Engineer: The target is the bacterial molybdopterin synthase sulfur carrier subunit: MKITVRLFASYREIVGQTRLDVEVPEGATAGDLLRMFVERYPRLGDLAGGTLLAVNRDYAGAETQLRESDEVAFVPPVSGGAGG

The starting nanobody, numbered sequentially rather than by an antibody scheme, is: EVQLVESGGGVVQPGGSLRLSCAASGFTFRLYDMYWYRQAAGIERELIASITSSGKINYVDSVKGRFTISRDNSENTMYLQMNSLRAEDTGLYYCARRDPIIFDDDGRPLPQIWYWGQGTLVTVSS

Predicted starting complex, target first:
Amino acid sequence: MKITVRLFASYREIVGQTRLDVEVPEGATAGDLLRMFVERYPRLGDLAGGTLLAVNRDYAGAETQLRESDEVAFVPPVSGGAGG
Amino acid sequence: EVQLVESGGGVVQPGGSLRLSCAASGFTFRLYDMYWYRQAAGIERELIASITSSGKINYVDSVKGRFTISRDNSENTMYLQMNSLRAEDTGLYYCARRDPIIFDDDGRPLPQIWYWGQGTLVTVSS
């Protein structure tokens, strides 16, 4: 199935695109899609720890199952606080 | 890092059988299409079989009916059962992974990325 991926900020800088269309396995989740991106673009691994996922402009958990023509955004982590 | 390690090659007589394995690590195996290629001496690598992440299988005509590809996602392993081997099946057998097809914001496909194992040698000798 084909999924549109929207990339912002550091993700856009690392990947070099604002938008991609990606073919993924049927039954893939939003977390699976992020995992595939990190495996293709390893520099995203440094940022992935706080990545928020949005599916069709709604925040979604990593277990959210994707459907044909869904739009997924990888939203960078907000500034962490004192923990960093 | 992505690692693909083939095993099970050897010397066999015509009509014999071998089972190749490809042990995968460094990536989420179940999400990727997997491929077997072979290379005879002095010839370019040729695709012989593929299996998608969802389990859809394709063979080239020269091996169809004789070879069976399979995968075990729980063991991160792909297999090739080779039956009725012929002298022309002699060669170095490679396991490969291709990244998913990705289109940029102009609709153009990004370059395909492939990962290869080191190969396992199959010799069919009379």
């Amino acid at each position: 199935m084909k999924i549109t991926v929207r990339l912002f900020a550091s993700y856009r800088e690392i990947v070099g695109q604002t938008r991609l269309d990606v073919e993924v396995p049927e039954g893939a989740t939003a977390g699976d899609l992020l995992r595939m991106f990190v495996e293709r673009y390893p520099r995203l691994g440094d940022l992935a720890g706080g990545t928020l996922l949005a599916v069709n402009r709604d925040y979604a958990g990593a277990e959210t199952q994707l459907r044909e023509s869904d739009e997924v955004a990888f939203v960078p982590p907000v500034s962490g606080g004192a923990g960093g | 890092e992505v690692q693909l390690v083939e095993s099970g090659g050897g010397v066999v007589q015509p009509g014999g059988s071998l089972r190749l394995s490809c042990a995968a690590s460094g990536f989420t195996f179940r999400l990727y299409d997997m491929y077997w290629y072979r290379q005879a001496a002095g010839i370019e690598r040729e695709l012989i079989a593929s299996i998608t992440s969802s389990g859809k299988i394709n063979y080239v005509d020269s091996v169809k009916g004789r070879f069976t590809i399979s995968r075990d996602n729980s063991e991160n392993t792909m297999y090739l059962q080779m039956n009725s081997l012929r002298a022309e099946d002699t060669g170095l057998y490679y396991c490969a992974r291709r990244d998913p097809i990705i289109f940029d914001d102009d609709g153009r496909p990004l370059p395909q990325i492939w990962y290869w194992g080191q190969g396992t040698l199959v010799t069919v000798s009379s």

Analyst: All structures and outcomes here are computed predictions, with no binding measurements behind them.

Engineer: If S53A goes into the binder, is the complex more or less stable?

Analyst: More stable, by prediction, so this variant becomes the template, the design that further mutations build on. Both serine and alanine at this CDR2 position rest against target P25. Dropping the hydroxyl probably makes a better match for that nonpolar ring.

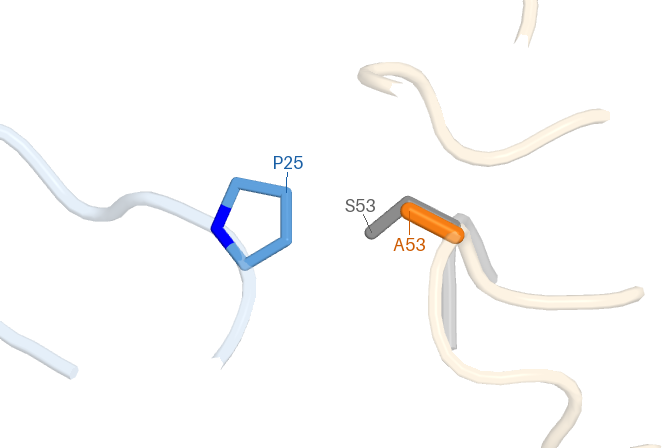
S53A beside target P25, with the old side chain gray, the new one orange and target residues blue. Only one of the repeated predictions is pictured each time, with dashes for its possible hydrogen bonds; some don't hold up in repeat predictions, and the text doesn't count them.

Engineer: How does a binder carrying R30K, Y32K and I101R fare against the template?

Analyst: Likely far worse. In CDR1, K30 loses arginine's salt bridge to target D32, while K32 replaces a hydrogen bond to target E39 with a salt bridge. In CDR3, R101 keeps the backbone bond to target E23. The new charge pair evidently fails to compensate, but no single mutation can be blamed.

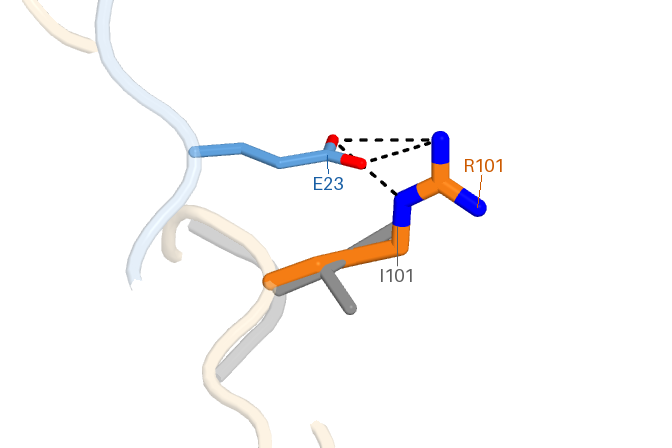
I101R beside target E23.

Engineer: What do R30S, Y32F and F103D do to recognition of the target?

Analyst: Predicted recognition suffers badly, and the binder has no reliable placement. The mutations remove the groups that bond to target D32 and E39. They also put a carboxylate where binder F103 lay against target D21, which could cause repulsion.

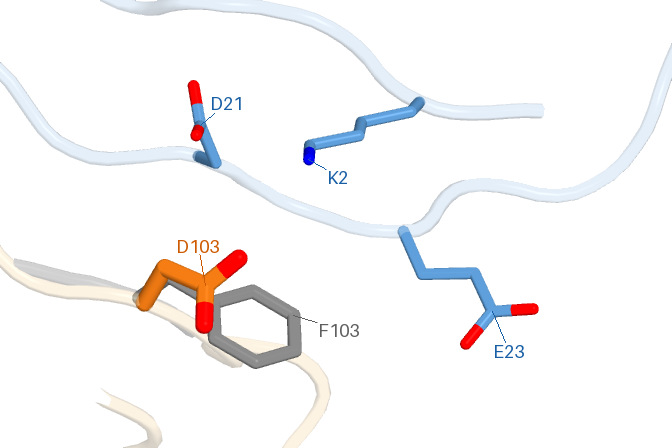
F103D with target K2, D21 and E23.

Engineer: Assuming the L31G variant is built, does it beat the template?

Analyst: Probably not; it is expected to fall far short. Binder L31 in CDR1 lies against D32 and M36 on the target's helix, and with glycine no convincing complex emerges. Losing that nonpolar cover, and perhaps loosening the loop, may explain it.

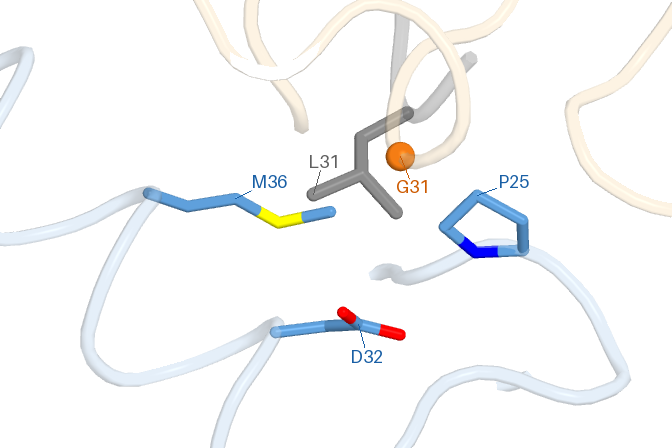
L31G with target P25, D32 and M36.

Engineer: Do L31F, P100D and D105T make the binder less effective?

Analyst: Yes, much less in the prediction, which leaves the binding arrangement uncertain. In the template, binder L31 and P100 both touch target M36, while binder D105 hydrogen-bonds to target T18 and the R19 backbone. A bulky ring or a charge beside the methionine could be disruptive, though their effects aren't separated.

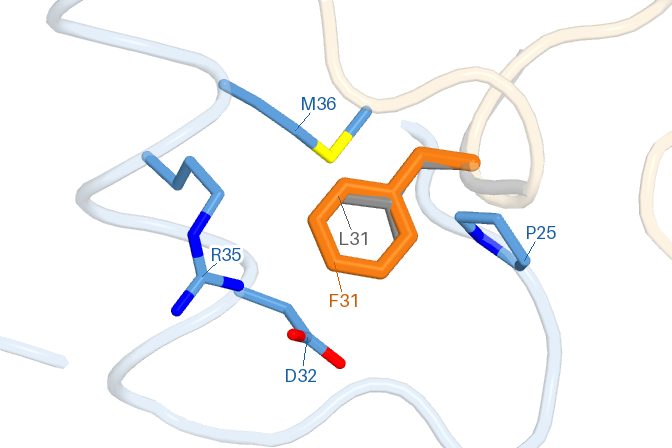
L31F, laid onto the template's pose, with target P25, D32, R35 and M36.

Engineer: With Y32R alone, is the complex more or less stable?

Analyst: Far less stable, as modelled. Tyrosine hydrogen-bonds to target E39, and although arginine could in principle pair with that glutamate, the variant finds no dependable fit. The site may need the aromatic ring more than an opposite charge.

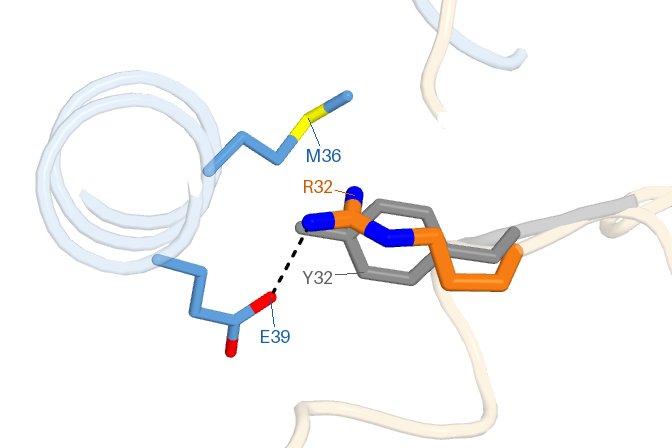
Y32R with target M36 and E39.

Engineer: Were the binder to carry T28R, F103Y and D105T, how would it fare?

Analyst: Likely on par with the template, which stays. Binder R28 gives up threonine's contacts with target R35 and E39 and takes over the salt bridge to target D32 from binder R30. Binder Y103 keeps its backbone bond to target D21 and adds contact with E23, while binder T105 holds the target's R19 backbone but loses T18. Binder R97 gains a bridge to target E39 as binder D99 loses one to target R40. These trades may cancel out.

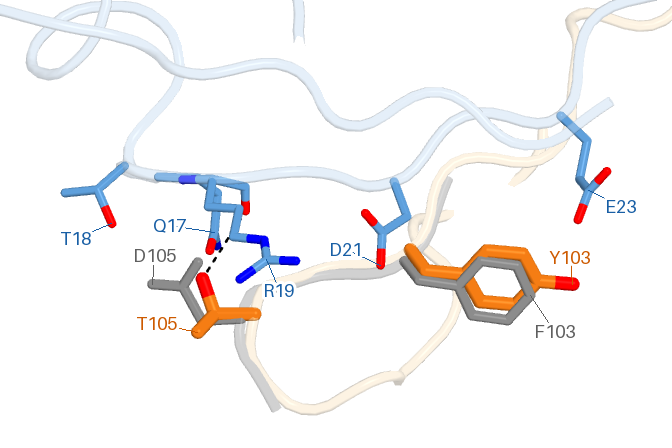
F103Y and D105T with target Q17, T18, R19, D21 and E23.

Engineer: How does L110Y affect recognition?

Analyst: It is predicted to suffer. This CDR3 leucine only grazes target L20, R40 and Y41, whereas tyrosine settles against L20 and hydrogen-bonds to target Q17. Binder D105 loses its bond to target T18, but the contacts don't clearly explain the decline.

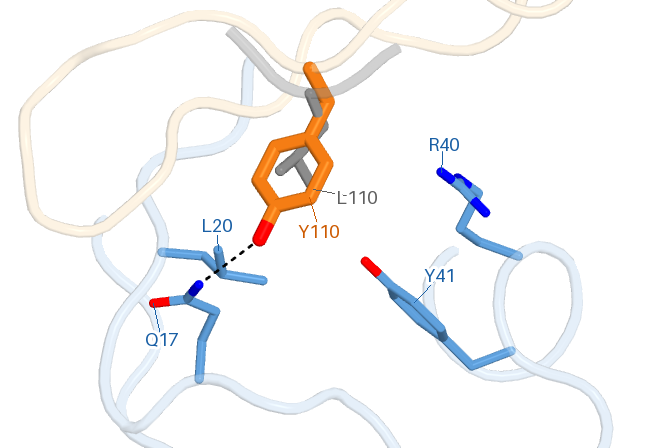
L110Y with target Q17, L20, R40 and Y41.

Engineer: Would a variant with D99E, P100S and L110I outdo the template?

Analyst: Probably not; predicted binding is far weaker, with no trustworthy arrangement to inspect. In the template, binder D99 pairs with target R40 and binder P100 leans on target M36. A longer acid and a more flexible serine might unsettle CDR3, though L110I could contribute too.

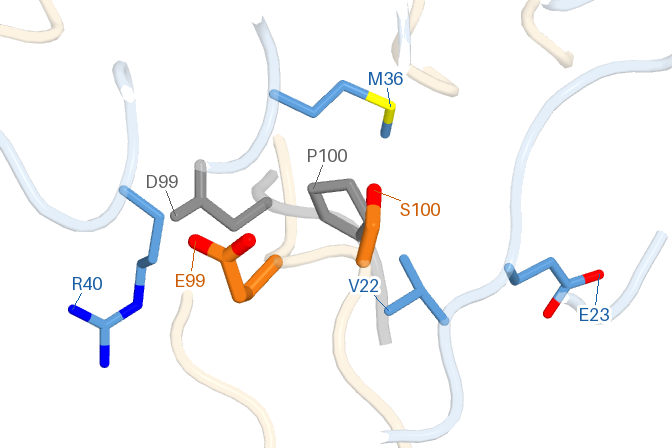
P100S and D99E with target V22, E23, M36 and R40.

Engineer: Does I101N render the binder less effective?

Analyst: No, it is computed to be more effective, and this becomes the template. Asparagine keeps the backbone bond and close contact with target E23 and adds another hydrogen bond to it, plausibly because an amide suits glutamate better than a hydrocarbon does. Binder F103 also reaches E23, and binder D105 swaps its bond to target T18 for a salt bridge with target R19.

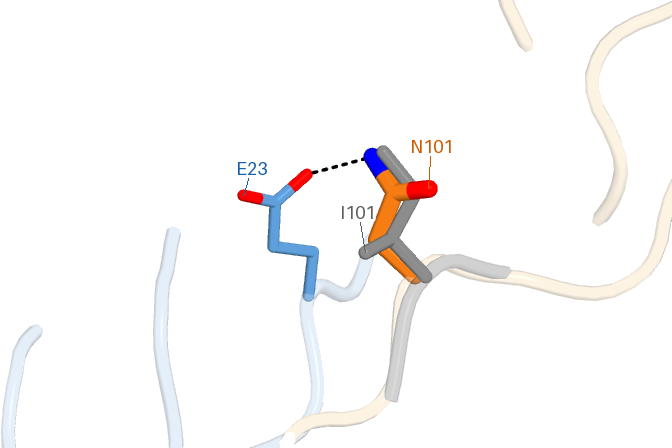
I101N beside target E23.

Engineer: If L31V, Y32N and D105S go in, does the complex gain or lose stability?

Analyst: It is predicted to lose a great deal. Binder V31 touches target P25, A28 and M36 but leaves D32. Binder N32 has no lasting partner, S105 loses the salt bridge to target R19, and binder T28 loses a hydrogen bond to target E39. The smaller CDR1 side chains may seat poorly on the helix, despite some new contacts elsewhere.

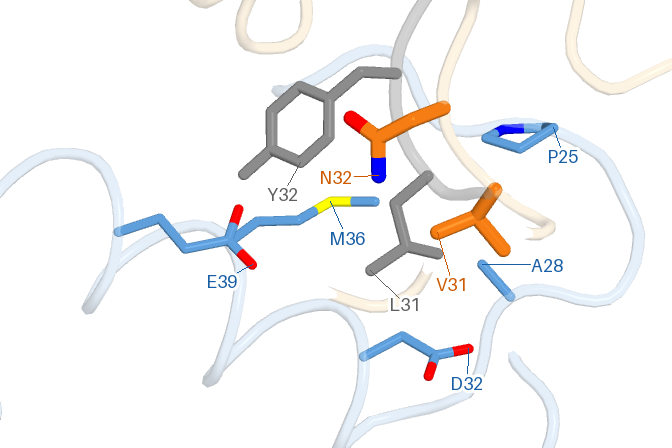
L31V and Y32N with target P25, A28, D32, M36 and E39.

Engineer: How does D105T by itself compare with the template?

Analyst: Likely level, so the template stands. Threonine rests against target R19 where aspartate formed a salt bridge, which suggests that this charge pair is dispensable.

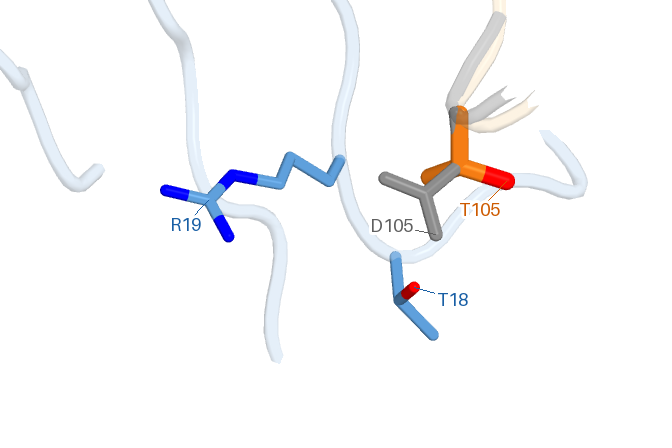
D105T with target T18 and R19.

Engineer: What happens to recognition with N101I, D105T and L110E?

Analyst: It drops sharply in the prediction. Binder I101 loses the extra hydrogen bond to target E23, and T105 only skims target Q17 and R19. Binder E110 forms a salt bridge with target R40, but binder I113 loses its contact there. Since D105T alone is neutral, the reversal at 101 and the charge at 110 are the likelier causes.

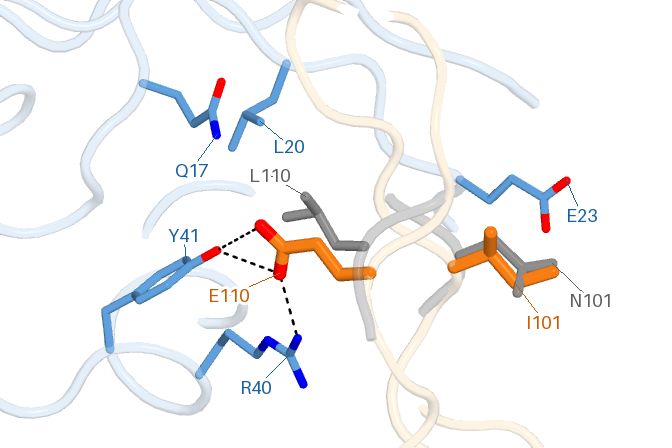
N101I and L110E with target Q17, L20, E23, R40 and Y41.

Engineer: Assuming F27D, P100A and D105T are combined, does that beat the template?

Analyst: Most likely, yes, and all three carry forward. In CDR1, F27 hardly reached target E39, whereas D27 forms a salt bridge with target R35. Binder A100 sits more loosely by target M36, and T105 lies against target R19. Binder V2 and T28 gain contact with target E39, although Y32 leaves it and T28 loses its backbone bond to it. The new salt bridge is a plausible cause, but F27D isn't isolated.

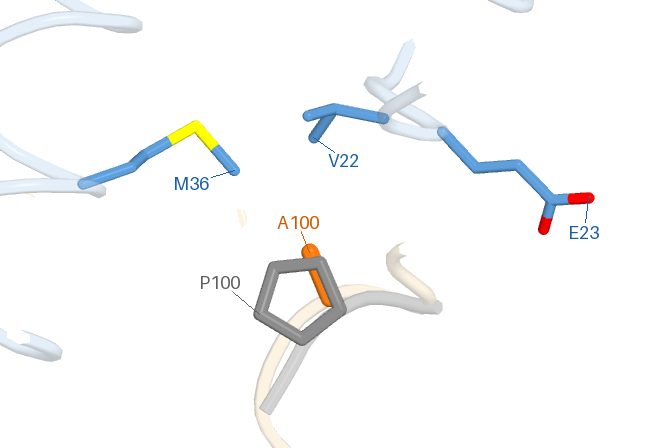
P100A with target V22, E23 and M36.

Engineer: Do A100N, I102V and L110T make the binder less effective?

Analyst: Yes, by a wide predicted margin. Binder N100 gains a hydrogen bond to the target's E23 backbone, but the shorter V102 loses target R40 while keeping L20 and V22, and binder T110 no longer covers target L20. Thinner nonpolar contact may outweigh the added bond.

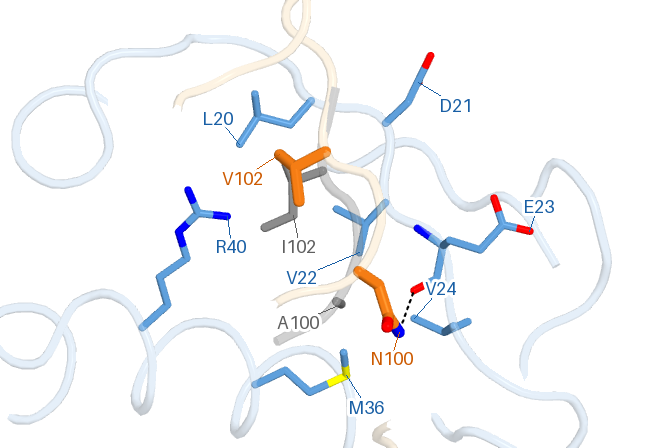
I102V and A100N with target L20, V22, E23, M36 and R40.

Engineer: With D27G, T28V and R97G, is the complex more or less stable?

Analyst: Much less stable, as computed. The glycines remove the salt bridges to target R35 and E39. Binder V28 nestles against target D32, R35 and M36 but lacks threonine's hydrogen bond to E39. Together, these losses suggest that the charged helix needs polar partners.

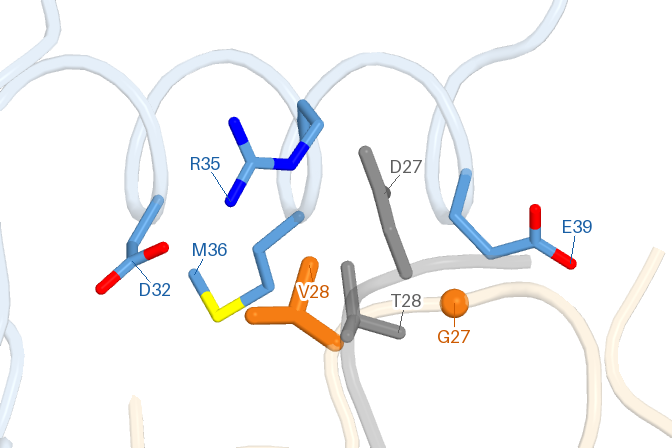
T28V and D27G with target D32, R35, M36 and E39.

Engineer: How would the binder fare with N101I, F103Y and T105D?

Analyst: Likely on par with the template, which is kept. Binder I101 loses a hydrogen bond to target E23, but Y103 supplies one and also touches target K2, possibly compensating. Binder D105 regains its salt bridge to target R19, while binder L110 slips away from target L20.

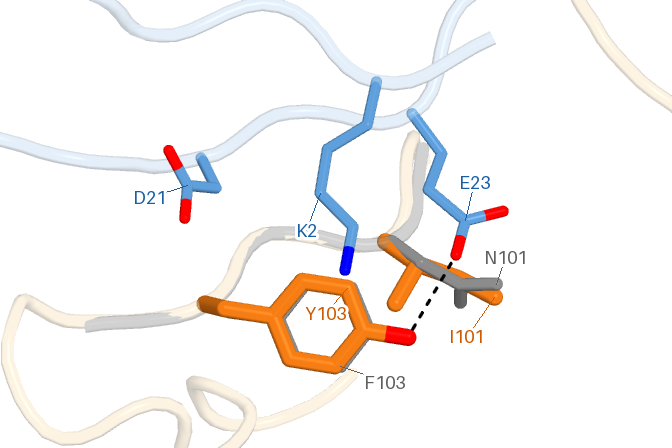
F103Y and N101I with target K2, D21 and E23.

Engineer: Which design is best overall?

Analyst: The one carrying F27D, S53A, P100A, I101N and D105T. It has a confidently modelled interface and is predicted to bind far better than the start: EVQLVESGGGVVQPGGSLRLSCAASGDTFRLYDMYWYRQAAGIERELIASITASGKINYVDSVKGRFTISRDNSENTMYLQMNSLRAEDTGLYYCARRDANIFDTDGRPLPQIWYWGQGTLVTVSS

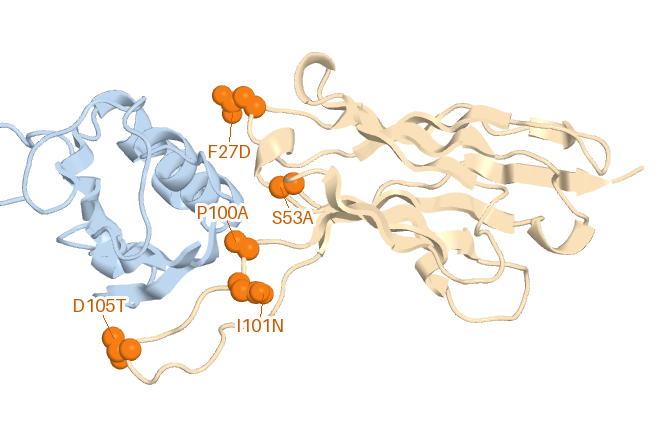
The whole final complex, with the target pale blue, the binder pale orange and side chains that differ from the start as orange spheres.

Engineer: So what does this target want from a binder?

Analyst: The predictions favor a grip on both its strand and its helix. Along the strand, binder positions 101 and 103 pair backbone to backbone with target E23 and D21. Asparagine suits 101, an aromatic ring suits 103, and nonpolar I102 and L110 cover target L20.

On the helix, they favor complementary charges: binder D27, R30, R97 and D99 face target R35, D32, E39 and R40, respectively, and binder T28 hydrogen-bonds to E39. Binder L31 and Y32 cover target M36, and alanine at 53 suits target P25. Position 105 accepts aspartate or threonine.

Single mutations argue against glycine at 31, arginine at 32 and tyrosine at 110. Combined ones warn, less specifically, against acids at 100, 103 or 110, shrinking 102, and stripping away the helix's polar partners. An added hydrogen bond or salt bridge is no guarantee of better predicted binding when existing contacts are lost with it.